# Substitutions in a minibinder against an ArnR1-like winged helix-turn-helix protein

The target is an ArnR1-like winged helix-turn-helix domain-containing protein from a Candidatus Bathyarchaeota archaeon.

Target sequence: MMKALLEFLSSGKRRSRLEIYMDVLRIIGSGVNKPTRIMFAANLSWRALKEIIADLERSGLIECKNVKDHTRIFITDKGRLVLRNLEAISAELVMLNAAPSMQFKQLANRRMLNEYGKY

Starting binder sequence: MKEELLKFLESLDGMSPEEARERFDKYTPKLLEELRKSNMSNEEKREIIEIILDAYFYFYVLYQ

Nothing here is measured: all structures and effects on binding are computed predictions.

1. The first mutant carries D13E, in a binder loop where D13 rests against target M2 and hydrogen-bonds to its backbone. Modeling suggests that the binder retains about the same affinity, so the starting design remains the current lead. E13 still touches M2, but the hydrogen bond goes, as does the contact of binder L53 with target S90. Neither interaction appears essential.

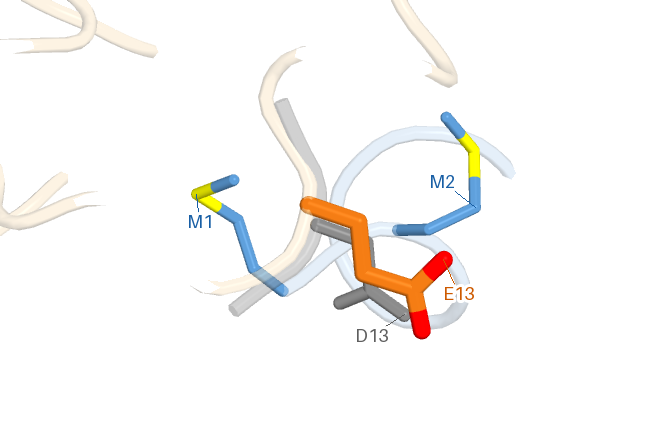
Binder D13E beside target M1 and M2, with the old side chain in gray, the new one in orange and target residues in blue. Throughout, dashed lines are the polar contacts of just the one model drawn; the discussion ignores those that don't recur across predictions.

2. F57H changes a helix 3 residue whose ring lies against target F8, R17, L18 and Y21. The binder with F57H should bind more tightly than the starting design, and it becomes the current lead. H57 keeps F8 and L18 and trades R17 and Y21 for R15. Binder E50 and L53 give up some packing, while helix 2 gains contacts: D25 and T28 meet target N85, and L32 meets target A88. The smaller, more polar ring may let helix 2 settle against the target.

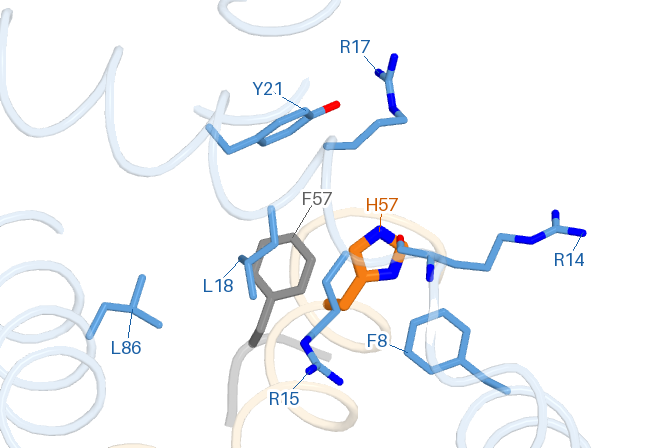
Binder F57H among target F8, R15, R17, L18 and Y21.

3. E10K reverses a charge in helix 1, where E10 touches target M2. For binding, the substitution is predicted to be beneficial, and it joins F57H in the current lead. K10 touches the same methionine and forms no new salt bridge, so the contacts do not explain the gain.

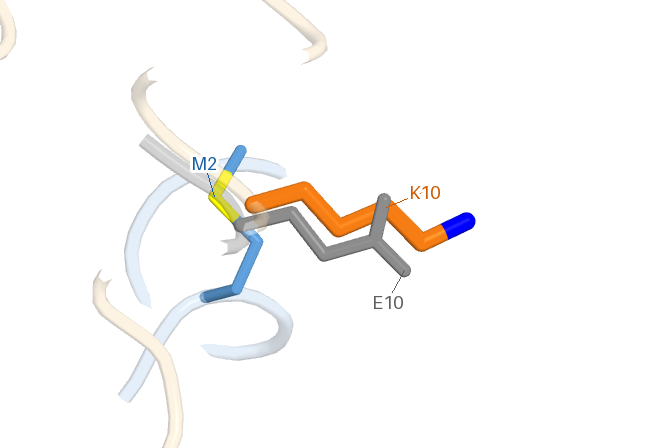
Binder E10K next to target M2.

4. Q64F replaces the binder's C-terminal glutamine, which in the current lead contacts target D55 and hydrogen-bonds to target R58. The mutant shows essentially unchanged binding in the prediction and is not kept. F64 lies against both residues, so the added packing may offset the lost hydrogen bond, or this chain end may simply contribute little.

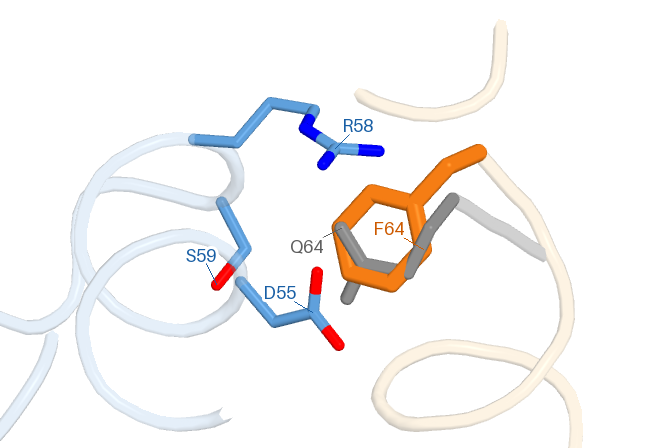
Binder Q64F with target D55, R58 and S59.

5. D54F alters a helix 3 aspartate that sits against target F8 and L9 and forms a salt bridge with target R15. The prediction is for greatly weakened binding relative to the current lead, so D54 stays. F54 contacts target A4, L5 and F8, but the salt bridge is gone and the binder shifts, with D25, T28 and P29 all losing target N85. The charge pair probably helps position the whole binder, a job that new hydrophobic contacts do not replace.

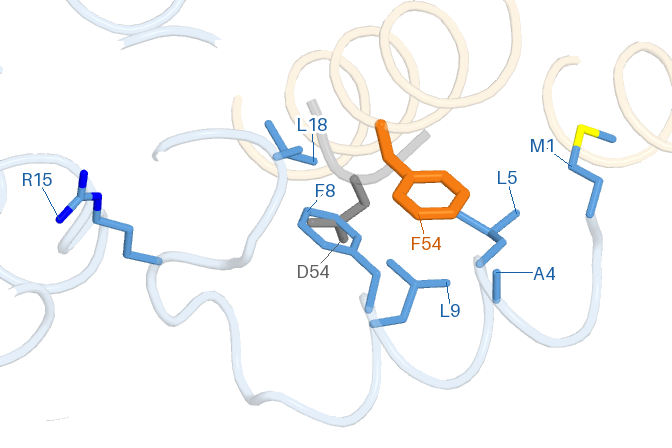
Binder D54F with target A4, L5, F8, L9 and R15.

6. Q64S puts a small polar side chain in place of the glutamine that meets target D55 and R58. Modeling suggests that affinity holds steady, and the current lead keeps Q64. S64 touches D55 and hydrogen-bonds to it, while binder D13 gains a hydrogen bond to the backbone of target M2 and binder R46 reaches target L93. With glutamine, phenylalanine and serine faring alike, this position seems to care little about size or polarity.

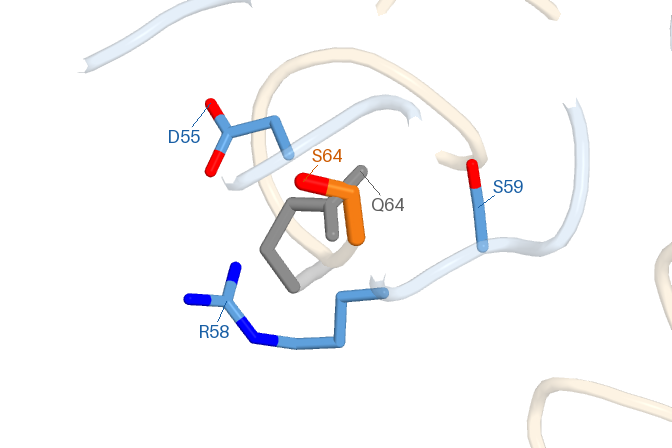
Binder Q64S with target D55, R58 and S59.

7. L12W enlarges a helix 1 residue that only grazes target M1. This mutant should bind less tightly than the current lead and is set aside. W12 merely brushes target M2, and binder I49, over in helix 3, loses target I89. The direct contacts explain little, though the bulky indole may disturb how the binder's own helices fit together.

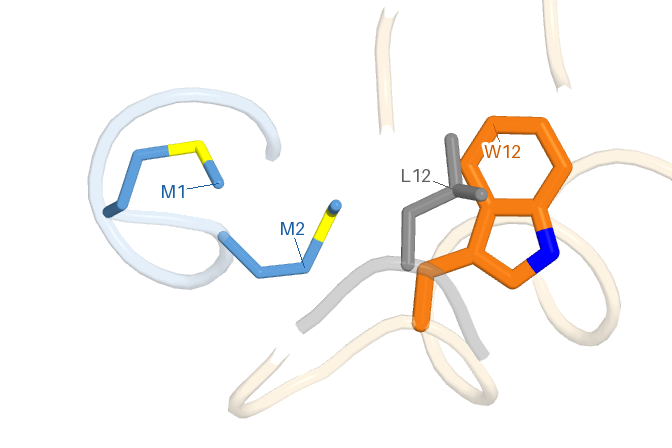
Binder L12W near target M1 and M2.

8. L62E introduces a charge at the end of helix 3, where L62 leans on target F8. The computed effect on binding is neutral, and L62 is retained. E62 still reaches F8, which binder Y58 now touches too. Plausibly the site is open enough for glutamate's methylene groups to meet the ring while its carboxylate stays in water.

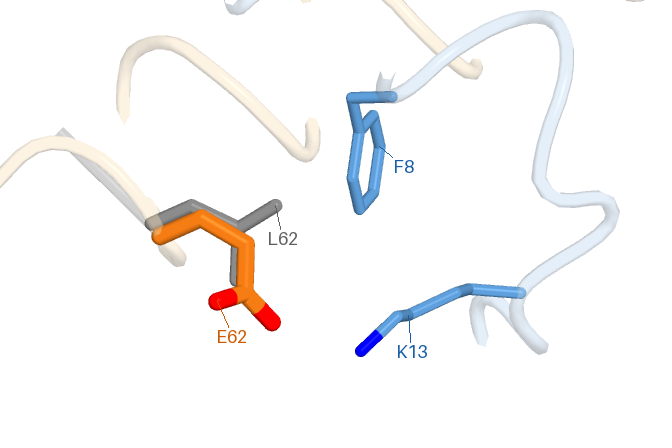
Binder L62E with target F8 and K13.

9. L62V swaps that same leucine, against target F8, for a shorter, branched residue. The mutant shows about the same predicted binding, leaving the current lead as it is. V62 keeps the F8 contact, and binder Y58 again picks one up. Together with L62E, this suggests that the contact does not depend on leucine's particular shape or hydrophobicity.

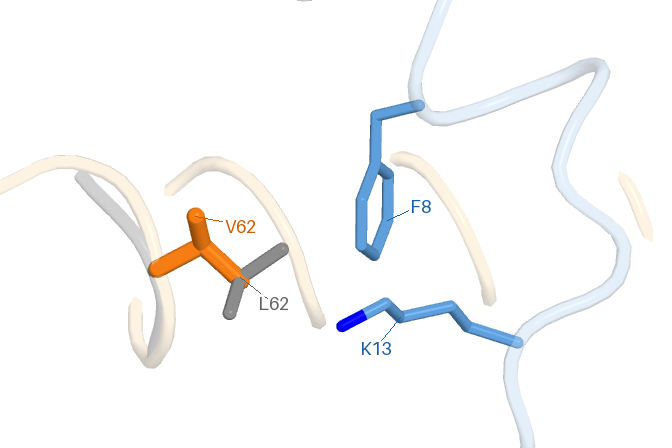
Binder L62V with target F8 and K13.

10. F59T exchanges a helix 3 ring that rests on target M1 for a small polar side chain. Modeling suggests that the binder loses affinity, so F59 stays. T59 makes no lasting contact with the target, and binder Q64 no longer packs against target D55. Threonine is probably too short to reach the methionine, and its β-branched shape is also less suited to a helix.

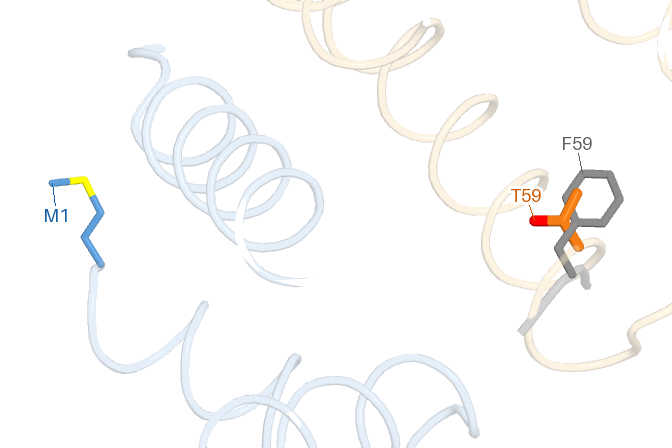
Binder F59T beside target M1.

11. H57F restores the original phenylalanine, now with K10 present, where H57 touches target F8, R15 and L18. The resulting binder should hold the target less tightly than the current lead, which keeps H57. F57 recovers target R17 and Y21, but the binder moves: D25 and T28 lose target N85, T28 also loses target I89, and binder R21 comes near the similarly charged target K78. This mirrors mutant 2 and supports the idea that position 57 influences how helix 2 docks.

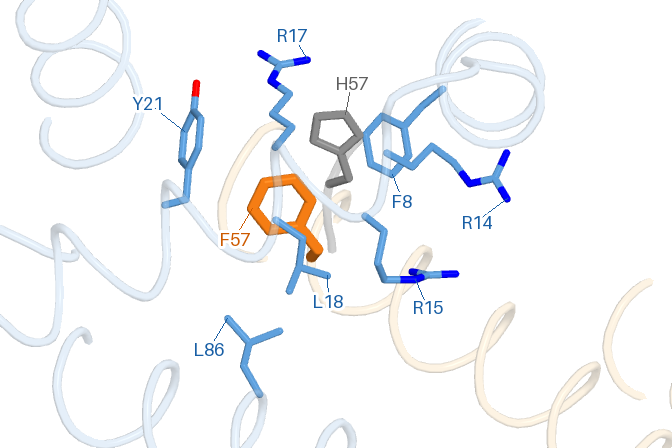
Binder H57F among target F8, R15, R17, L18 and Y21.

12. Y58F removes the hydroxyl from a helix 3 tyrosine that nestles against target M1, A4 and L5 and hydrogen-bonds to the M1 backbone. For binding, the substitution is expected to be neutral, and it is not carried forward. F58 preserves the packing without the hydrogen bond, which implies that the ring supplies most of what this residue contributes.

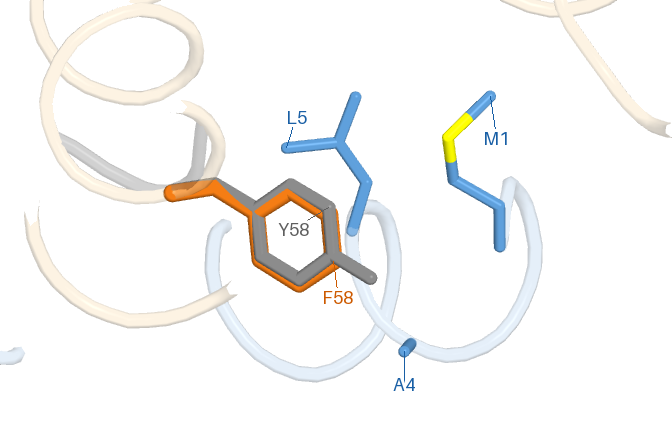
Binder Y58F with target M1, A4 and L5.

13. R21N shortens and neutralizes a helix 2 residue that makes only glancing contact with target S59. The mutant shows sharply reduced binding in the model, so R21 remains. N21 just skims target K78. Binder D25 gains target L81, but I49 loses target I89 and Q64 loses its hydrogen bond to target R58. These changes hardly explain so large a drop; arginine may be supporting the binder's own fold, as it favors a helix much more than asparagine does.

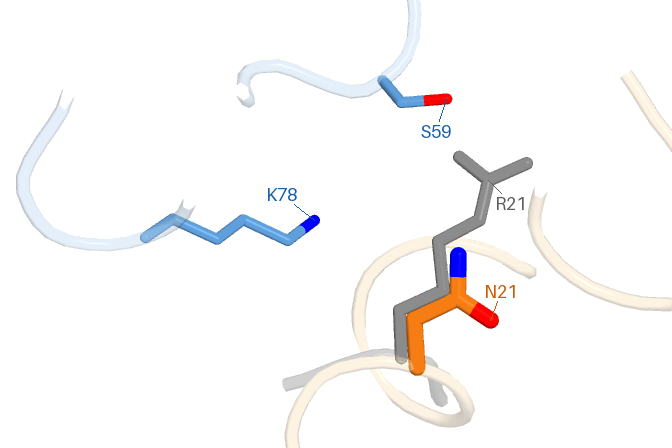
Binder R21N near target S59 and K78.

14. L9F places an aromatic ring in helix 1, where binder L9 contacts target M2 and L5. Predicted binding is level with that of the current lead, which keeps its leucine. F9 holds on to L5 and exchanges M2 for the target's own L9, while binder Y58 and F59 gain target F8 and L5, respectively. There seems to be room for a larger hydrophobic residue, but no clear reward for it.

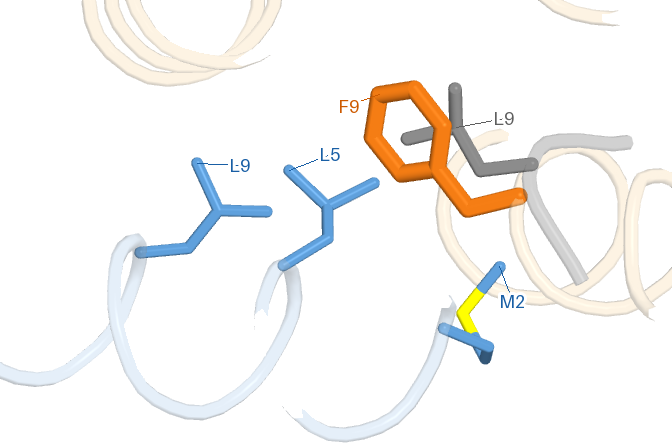
Binder L9F with target M2, L5 and L9.

15. L9P substitutes proline for the same leucine, which lies against target M2 and L5. Modeling suggests a large loss of affinity, and the mutant is dropped. P9 has no stable target contact, and the binder sits differently, with Y56 gaining target V82 and I49 losing target I89. Unlike leucine or phenylalanine, proline cannot donate a backbone hydrogen bond, so it likely distorts helix 1 as well as giving up the packing.

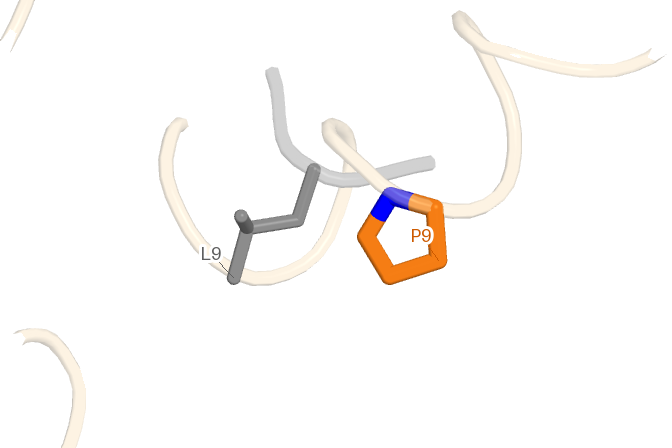
Binder L9P, with the old binder superimposed on the new pose and no target residue near enough to be drawn.

16. L53S changes a helix 3 leucine that touches both target R15 and I89. The binder with L53S should bind far more weakly than the current lead, so L53 is kept. S53 scarcely reaches target L18 and I89, and binder P29 and I49 lose target N85 and I89, respectively. Leucine appears to bridge two parts of the target surface, and serine probably leaves a gap with a poorly satisfied hydroxyl in it.

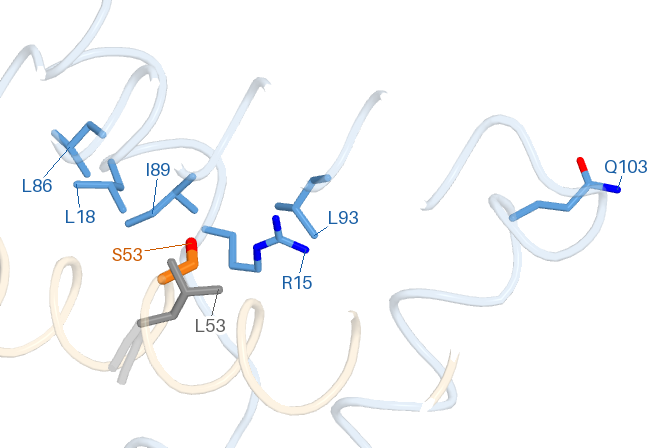
Binder L53S with target R15, L18, L86, I89 and L93.

17. V61E puts a carboxylate on helix 3, where V61 sits against target R17, L18 and Y21. The substitution is predicted to be strongly detrimental to binding, and V61 stays. E61 forms a salt bridge with target R58 but abandons valine's packing. Binder T28 also loses target I89, and binder R21 approaches the positive target K78. In contrast to position 62, this site seems to need a nonpolar side chain, and a new charge pair does not compensate.

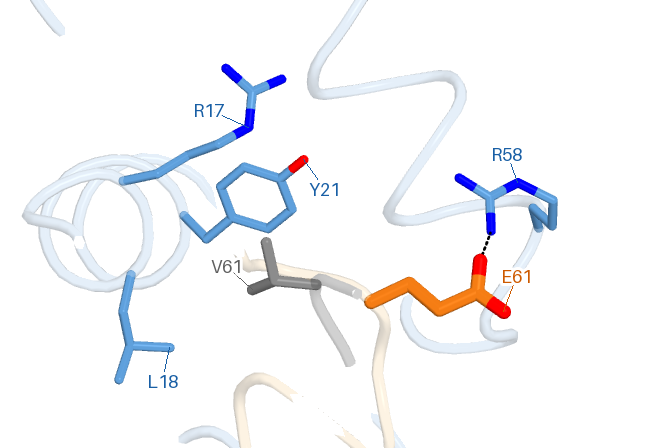
Binder V61E with target R17, L18, Y21 and R58.

18. D25N turns an acid into an amide in helix 2, where D25 has a backbone hydrogen bond with target N85. The mutant shows improved predicted binding and becomes the current lead. N25 keeps that bond, adds another to N85 and settles against target L81, although binder I49 loses target I89. The likely advantage is that an amide can both donate and accept hydrogen bonds, and costs less than a charge to place beside a leucine.

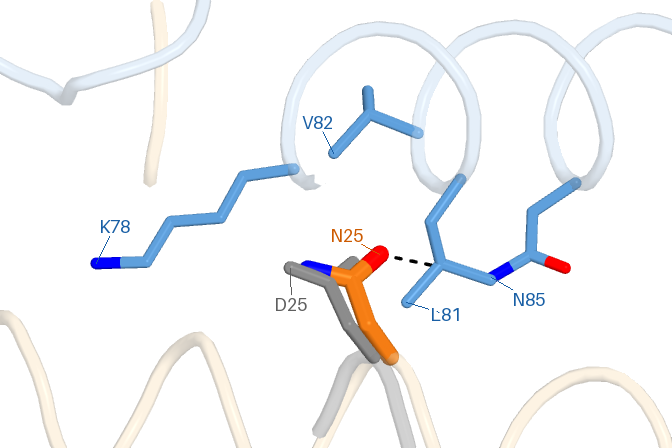
Binder D25N with target K78, L81, V82 and N85.

The best design overall combines E10K, D25N and F57H. It is predicted to bind far better than the starting design, and its interface is modeled with confidence.

Final binder sequence: MKEELLKFLKSLDGMSPEEARERFNKYTPKLLEELRKSNMSNEEKREIIEIILDAYHYFYVLYQ

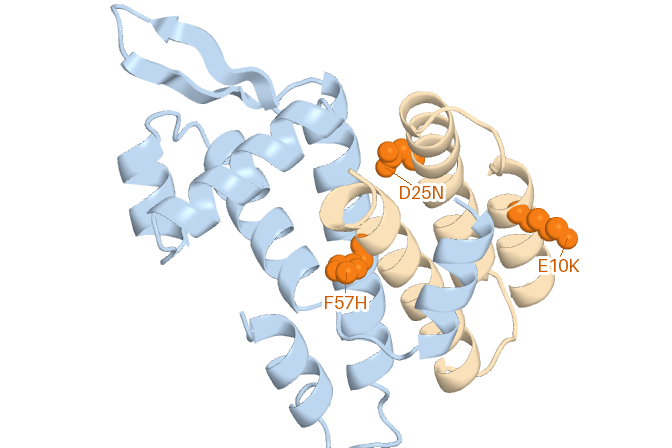
The whole final complex, with the target in pale blue, the binder in pale orange and the side chains that differ from the start as orange spheres.

The predictions favor a binder whose helix 3 carries the center of the interface. They call for a substantial hydrophobic side chain at position 53 against target R15 and I89, an aspartate at 54 paired with R15, and histidine over phenylalanine at 57. They also favor a nonpolar residue at 61 against target R17, L18 and Y21, and a large one such as phenylalanine at 59 against target M1. Either tyrosine or phenylalanine serves at 58.

On helix 2, the predictions favor close contact with target N85, with asparagine at 25 and arginine retained at 21. On helix 1, they accept leucine or phenylalanine at 9 and prefer lysine to glutamate at 10, for reasons the contacts leave open. Positions 62 and 64 tolerate every substitution tried. The changes to avoid, by these predictions, are proline at 9, tryptophan at 12, asparagine at 21, small polar residues at 53 or 59, and trading either the salt bridge at 54 for packing or the packing at 61 for a salt bridge.